# Nanobody Binding to a DUF3892 Domain, One Mutation at a Time

The surface covered by the binder in the computed models has three kinds of ground. One helix offers a mostly polar face: E45, Q46, Q49, A50 and N53. Beside it, strands present Y8, P30, A40, V41 and W42, a patch with aromatic and nonpolar character. Loops around these add charge, with K4 on one side of the balance and D7, D31, E32 and E38 on the other.

The target is a DUF3892 domain-containing protein from Archangiaceae, and the binder is a nanobody, which reaches its target mainly through three loops, CDR1 to CDR3. Every structure and outcome below was computed, not measured. Residues are numbered sequentially along each chain, not by an antibody scheme.

Target sequence: MASKWADYIITAVRFDTTGSRRIISLRVYPDEGSSLGESAVWSFEQVAQAILNGSTFVTATKNSNGKLDKGASVELSLRTRRDDTAKDNLDNLPTF

Starting binder sequence: EVQLVESGGGLVQAGGSLRLSCVASGIISEKNQLAWYRQPPGNERDWVATILGGLPNYADSVKGRFTVSRDNAKNTLYLQMNSLEPEDTATYYCWDDKNRIWGQGTLVTVSS

Folding the sequences together gives this model.
Amino acid sequence: MASKWADYIITAVRFDTTGSRRIISLRVYPDEGSSLGESAVWSFEQVAQAILNGSTFVTATKNSNGKLDKGASVELSLRTRRDDTAKDNLDNLPTF
Amino acid sequence: EVQLVESGGGLVQAGGSLRLSCVASGIISEKNQLAWYRQPPGNERDWVATILGGLPNYADSVKGRFTVSRDNAKNTLYLQMNSLEPEDTATYYCWDDKNRIWGQGTLVTVSS
């Protein structure tokens, strides 16, 4: 069987250039096991929708040999919008 | 088994418009990411646009000029190309990410 890491591999991100550094888009490759498919640039919203649809994503970085080192699995989470360095205010809300 | 067939290519003057179609032979789910790529003569295939569940995204070089859309009732993906430039000359391919299949391509030539 092919040794897929996930359905897709993310190798690069583009951030909003304003203060919050939110992800705008990502470079995504289909993981075809022993090789990668054609890359495309996905918006943050497209990746989020694909995760909600059940697709899996891992990050990867290029090593000194030009091959990919597997990074981490990607998941969605919610956070408040104030800034990227602030403590998440959702943790302070009452539970139910 | 799904097959994709592109059409709508042709010769057009700079500044003109074309609409490309990609008809699928089977059902294409809203969960399928569909895309357009293009291959300029003598060059590598480049990404142009994607659409997933109504969410489009575009390469910087075509943003504002091209619009991707889909008609699920017709199993058809569209690419509306406006304000065409000679640099848009290429064979255009559609791609279904879930089924991992390409169409055969349709040639667009933009003359100056």

The starting design had no reliable predicted placement on the target, so its contacts could not be read. Each variant below was compared with the best design so far.

## D to S at position 97

D97 sits in CDR3 of the binder. This mutation replaced a negatively charged side chain with a small, neutral, polar one. D to S at position 97 was predicted to weaken binding, and the starting design was kept. Neither version had a dependable pose, so no contact explains the result.

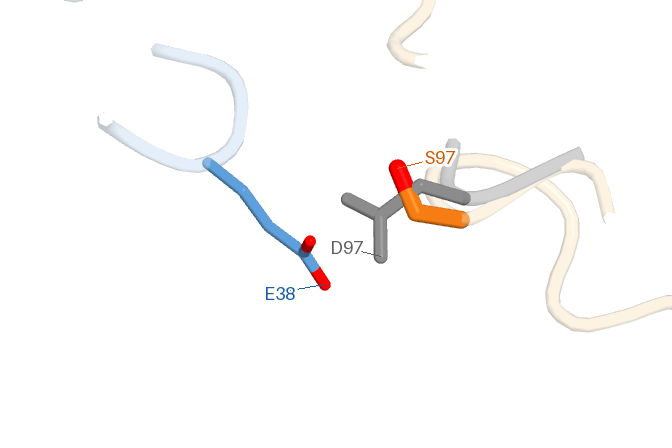
Close-up of D to S at position 97, with the old side chain in gray, the new one in orange and the target's E38 in blue. The close-ups each come from a single predicted structure, whose polar contacts are dashed; the text counts only contacts that most of the models share.

## Q to S at position 33, with T to E at position 50

Q33 lies in CDR1 and T50 in CDR2. The first mutation shortened a polar side chain; the second introduced a longer, negatively charged one. What the double variant did to predicted binding, relative to the best design so far, was reduce it. The starting design stayed in place. With no trustworthy contacts before or after, the two effects cannot be separated.

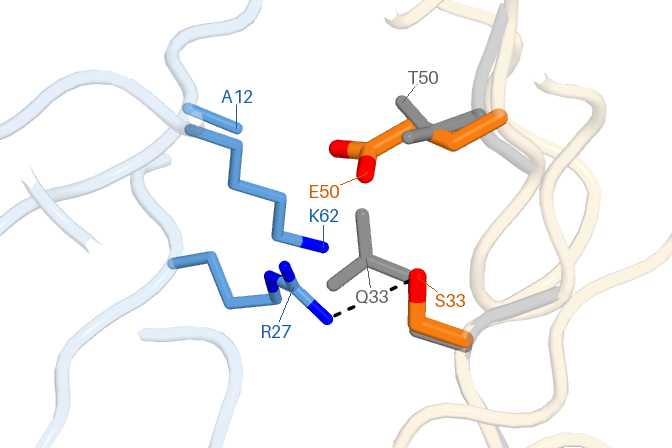
Close-up of Q to S at position 33 and T to E at position 50, with the target's A12, R27 and K62.

## N to D at position 57

N57 is in CDR2. Swapping N for D barely changed the side chain's size but added a negative charge. Introducing N to D at position 57 gave a predicted decline in binding, and N57 was retained. The added charge is the obvious difference, but without a settled pose its role stayed unknown.

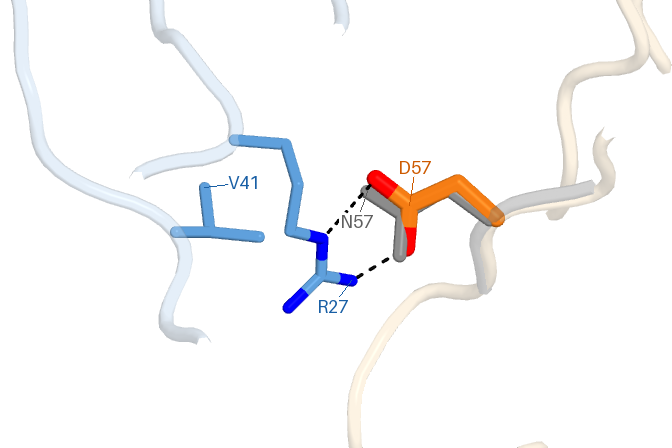
Close-up of N to D at position 57, with the target's R27 and V41.

## P to E at position 56, with D to V at position 97

Here a rigid CDR2 proline became a charged glutamate, while the CDR3 aspartate became a nonpolar valine. Introducing the pair lowered predicted binding to the target, so neither mutation was carried forward. Again the models offered no contacts from which to assign a cause.

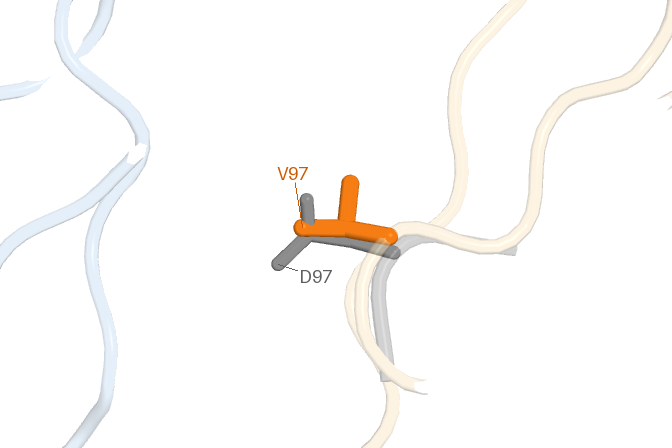
Close-up of P to E at position 56 and D to V at position 97, showing the D97V site, where no target residue is close enough to be drawn.

## L to I at position 52, with G to Q at position 53

Both residues are in CDR2. L to I kept a nonpolar side chain but changed its shape; G to Q gave a side chain to a position that had none. Computationally, the binder carrying both mutations bound favorably compared with the best design so far, and both were carried forward.

The model now had a confident pose. I52 packed against Q46 and A50 of the target's helix, while Q53 hydrogen-bonded to Q49 and N53 and packed on Q49. A polar side chain plausibly suits this polar face, though the two mutations were not tested apart.

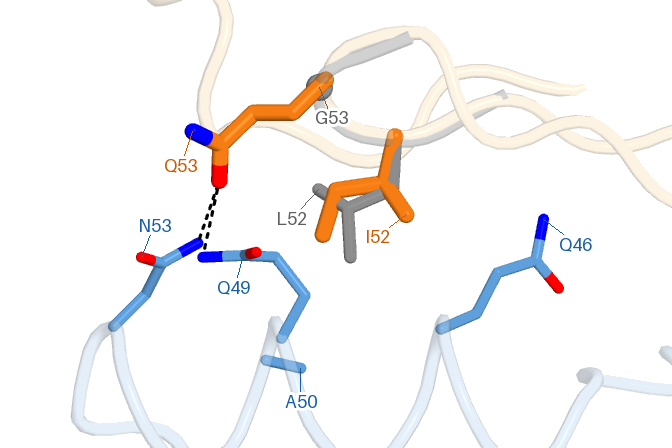
Close-up of L to I at position 52 and G to Q at position 53, with the target's Q46, Q49, A50 and N53.

## K to N at position 31, with D to G at position 97

With a pose available, the old contacts could be read. K31 in CDR1 packed on the target's N53, and D97 hydrogen-bonded to Y8 and packed against it. The mutations shortened the first side chain and removed the second. Together they were predicted to weaken binding by a large margin, and K31 and D97 were kept. The confident pose was lost. Glycine has no side chain with which to replace D97's contacts, a likely part of the loss, but K31N may have contributed.

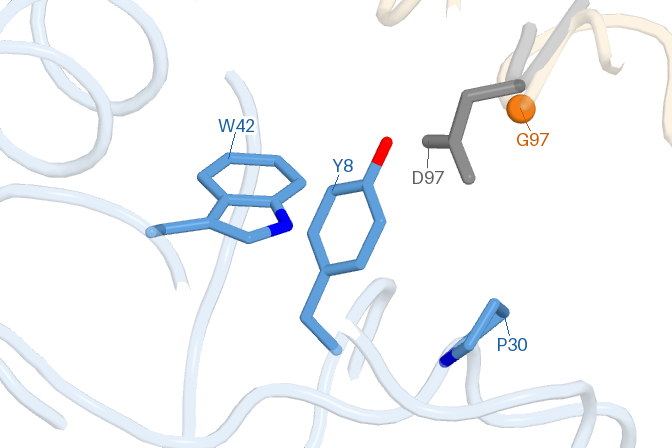
Close-up of the D to G mutation at position 97, with the target's Y8, P30 and W42.

## T to L at position 50

T50's side chain hydrogen-bonded to the target's Q46. Leucine is larger and nonpolar. What this variant did to predicted binding, relative to the best design so far, was reduce it sharply, so T50 stayed. No reliable pose remained. Leucine's side chain cannot form that hydrogen bond, which may have mattered in this particular background.

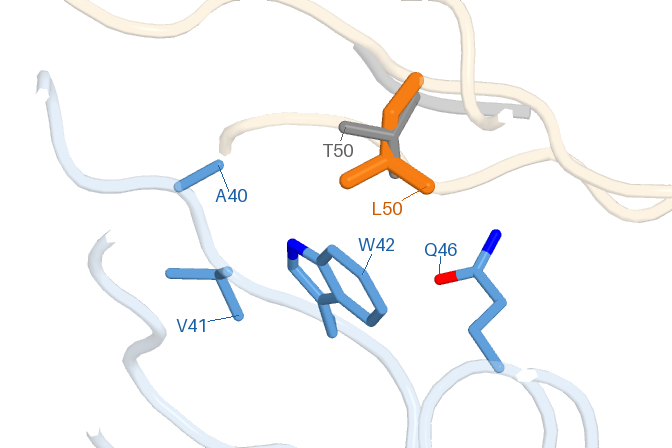
Close-up of T to L at position 50, with the target's A40, V41, W42 and Q46.

## D to F at position 97

D97 was still hydrogen-bonded to Y8 and packed on it. Phenylalanine exchanged its charge for a large aromatic ring. Introducing D to F at position 97 gave a large predicted decline in binding, and D97 was retained. The pose became unreliable. Loss of the hydrogen bond to Y8 is one possible cost, again judged only in this background.

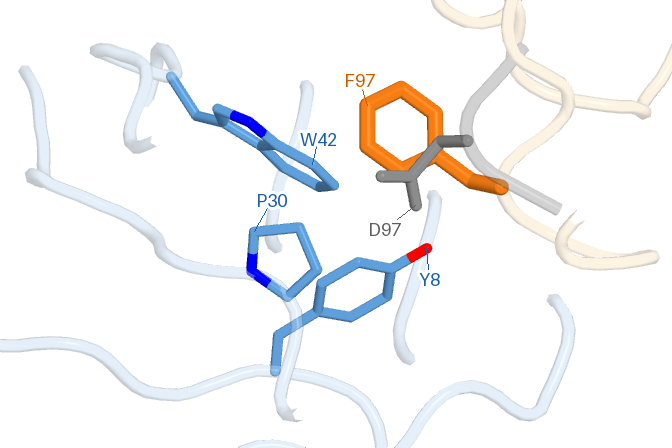
Close-up of D to F at position 97, with the target's Y8, P30 and W42.

## P to T at position 56

P56, in CDR2, made only marginal contact with the target's Q46. Threonine is similar in size but polar and less rigid. Introducing P to T at position 56 raised predicted binding to the target, and T56 was carried forward. Its own contact with Q46 remained just as slight. Elsewhere, the binder's framework residue Y37 gained packing on S39. These small changes do not clearly explain the gain.

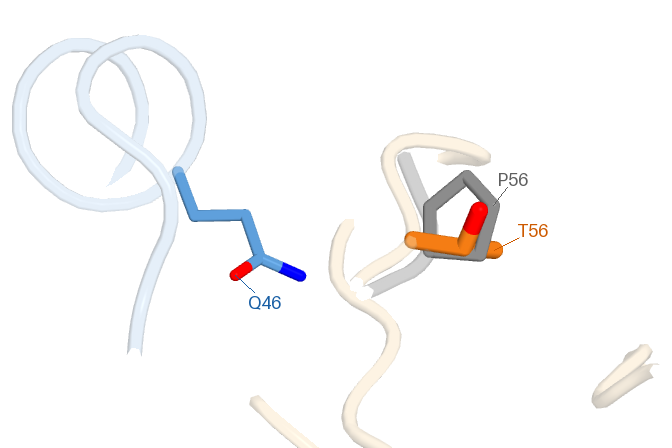
Close-up of P to T at position 56, with the target's Q46.

## I to P at position 51, with D to E at position 97

I51, in CDR2, made slight contact with Q46; D97 now packed on Y8. Proline restricts the backbone, while glutamate keeps aspartate's charge on a longer side chain. Computationally, the binder carrying both mutations bound far less favorably than the best design so far, and neither was adopted. The confident pose disappeared. Proline's rigidity may have disturbed the loop, but the pair leaves the cause unresolved.

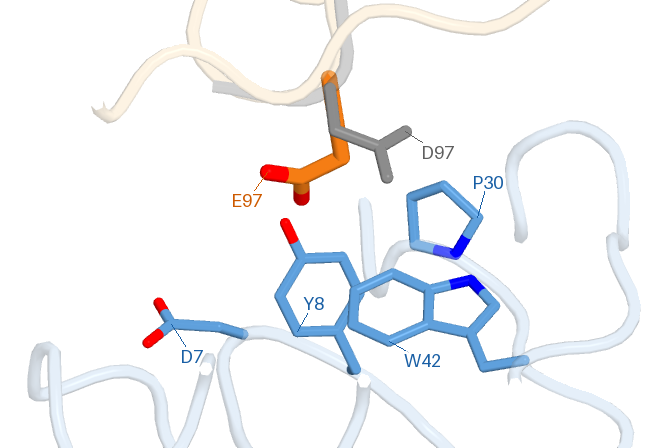
Close-up of the D to E mutation at position 97, with the target's D7, Y8, P30 and W42.

## D to F at position 97, with T56 present

This was the earlier mutation in a binder that differed only at position 56. D97 packed on Y8 beforehand. D to F at position 97 was now predicted to improve binding, and F97 was carried forward.

F97 packed on Y8, P30, A40 and W42, a broader set of contacts that plausibly suits an aromatic side chain. The binder's Q33 also gained a hydrogen bond to Q46, while Y37 lost one to the backbone of E38. Why the same mutation failed with P56 is not evident from the contacts.

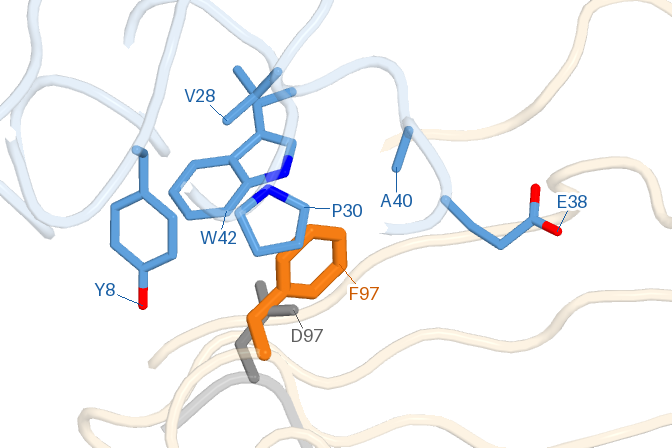
Close-up of D to F at position 97 in the T56 background, with the target's Y8, V28, P30, E38, A40 and W42.

## R to N at position 100

R100, in CDR3, used its side chain to hydrogen-bond to the backbone of D7 and D31. It also packed on P30, despite lying near the like-charged K4. Asparagine is shorter and uncharged. What this variant did to predicted binding, relative to the best design so far, was reduce it greatly; R100 stayed. The pose was no longer dependable. The shorter side chain probably could not maintain arginine's contacts, and relieving the like charge near K4 did not compensate.

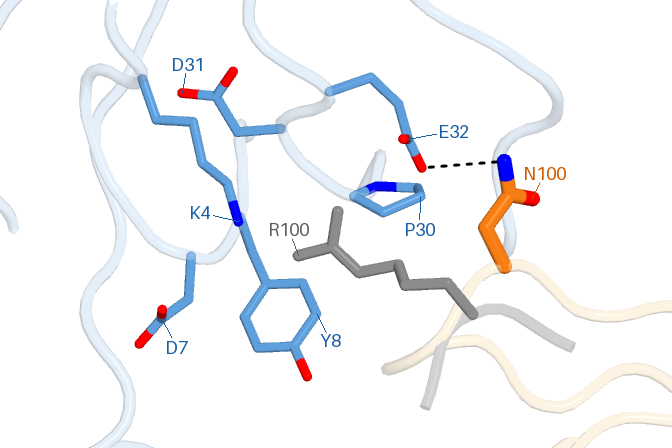
Close-up of R to N at position 100, with the target's K4, D7, Y8, P30, D31 and E32.

## F to L at position 97

F97 packed on Y8, P30, A40 and W42. Leucine is also nonpolar, but smaller and without an aromatic ring. Introducing F to L at position 97 produced a large predicted decline in binding, so F97 was kept. The confident pose was lost, suggesting that nonpolar character alone was not enough here.

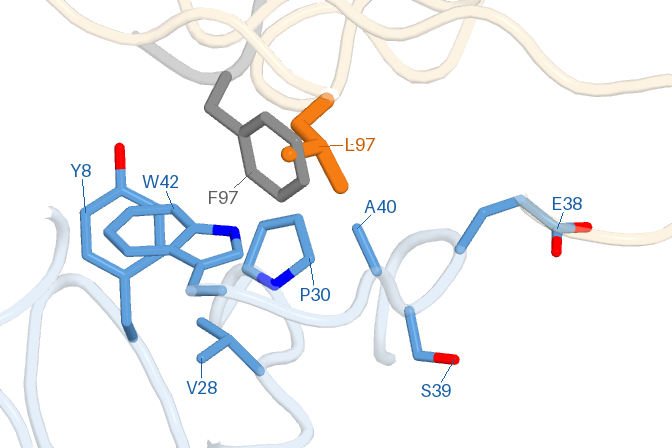
Close-up of F to L at position 97, with the target's Y8, V28, P30, E38, S39, A40 and W42.

## I to T at position 51, with F to M at position 97

I51 still only grazed Q46, whereas F97 held its four packing contacts. Threonine made the first position more polar; methionine replaced the ring with a flexible chain. Introducing the pair greatly lowered predicted binding, and both old residues remained. No reliable pose survived. Losing the aromatic ring may have contributed, as F97L would suggest, but I51T cannot be excluded.

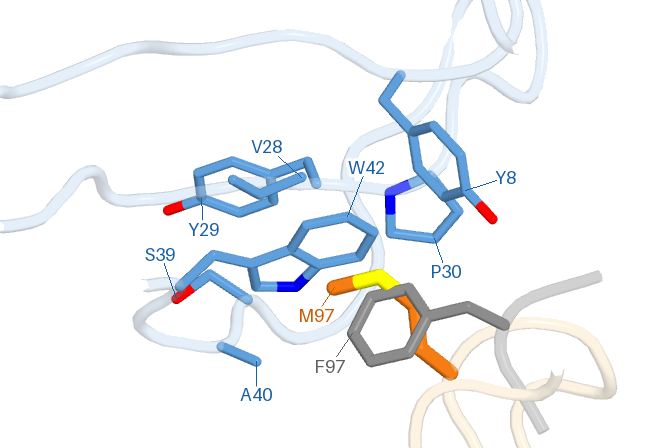
Close-up of the F to M mutation at position 97, with the target's Y8, V28, Y29, P30, S39, A40 and W42.

## K to L at position 31, with R to E at position 100

K31 packed on N53, and R100 held its contacts with D7, D31 and P30. The first mutation removed a positive charge; the second reversed one. Computationally, the binder carrying both bound far less favorably than the best design so far, so K31 and R100 were retained. The confident pose vanished. A negative charge near D7 and D31 would be expected to be unfavorable, though K31L may share responsibility.

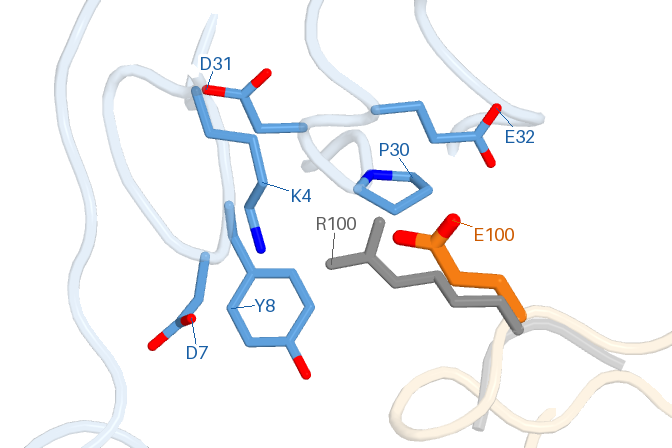
Close-up of the R to E mutation at position 100, with the target's K4, D7, Y8, P30, D31 and E32.

## Q to M at position 33, with T to L at position 50

Q33 packed on W42 and hydrogen-bonded to Q46. T50 hydrogen-bonded to Q46 through both its side chain and its backbone. Both mutations introduced larger nonpolar character. Together, Q to M at position 33 and T to L at position 50 were predicted to improve binding, and both were carried forward.

M33 packed on W42 and Q46. L50 packed on A40 and W42 while keeping its backbone hydrogen bond to Q46. The binder's R45 also gained a salt bridge with E38. Nonpolar packing probably offset the lost side-chain hydrogen bonds, but the pair does not show whether L50 needed M33.

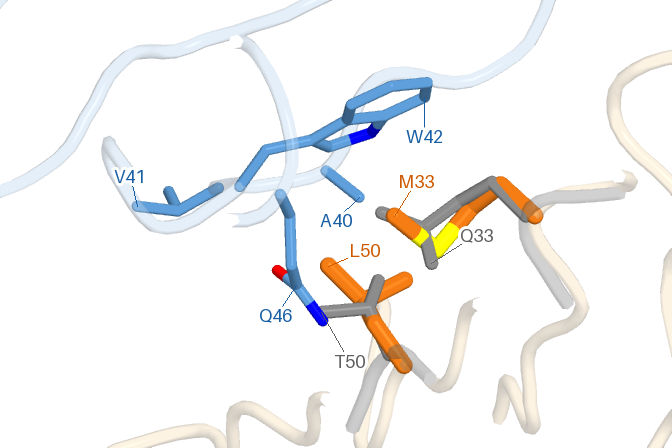
Close-up of Q to M at position 33 and T to L at position 50, with the target's A40, V41, W42 and Q46.

## The final design

The best design overall was this last variant, carrying M33, L50, I52, Q53, T56 and F97. It was predicted to bind far better than the starting design, with a confident interface.

Final binder sequence: EVQLVESGGGLVQAGGSLRLSCVASGIISEKNMLAWYRQPPGNERDWVALIIQGLTNYADSVKGRFTVSRDNAKNTLYLQMNSLEPEDTATYYCWDFKNRIWGQGTLVTVSS

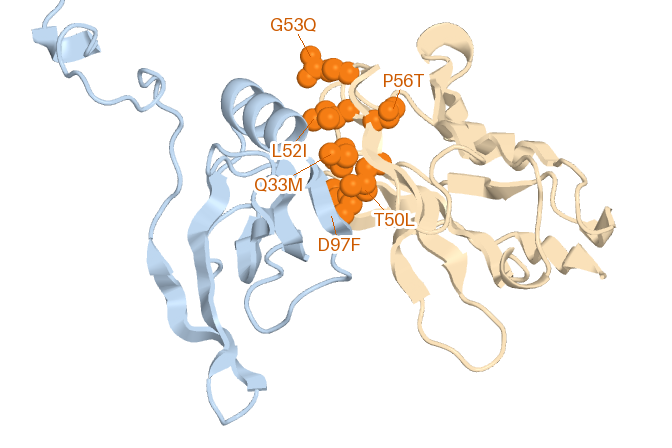
The whole final complex, with the target in pale blue, the binder in pale orange and the side chains that differ from the start as orange spheres.

## What this target wants from a binder

The predictions favor a large aromatic side chain at position 97, against Y8, P30, A40 and W42. Leucine alone fell well short there, and methionine failed alongside I51T. Yet F97 succeeded only with T56 present, so background matters.

At position 100, they favor a long, positively charged side chain that reaches the backbone of D7 and D31; avoid shortening it or reversing its charge. Toward the helix, I52 and Q53 worked as a pair, combining nonpolar packing with polar contacts to Q49 and N53. Nonpolar M33 and L50 suited the W42 side together, whereas L50 without M33 failed in an earlier background.

K31 is best kept, though both its replacements were tested only in pairs. N57, whose side chain hydrogen-bonds to the backbone of V41 in the final model, also merits keeping: adding a negative charge there was unfavorable. In the framework, Y37 and R45 contact E38, and W47 packs on A40 and V41; none of these was mutated, so their importance remains an inference from contacts.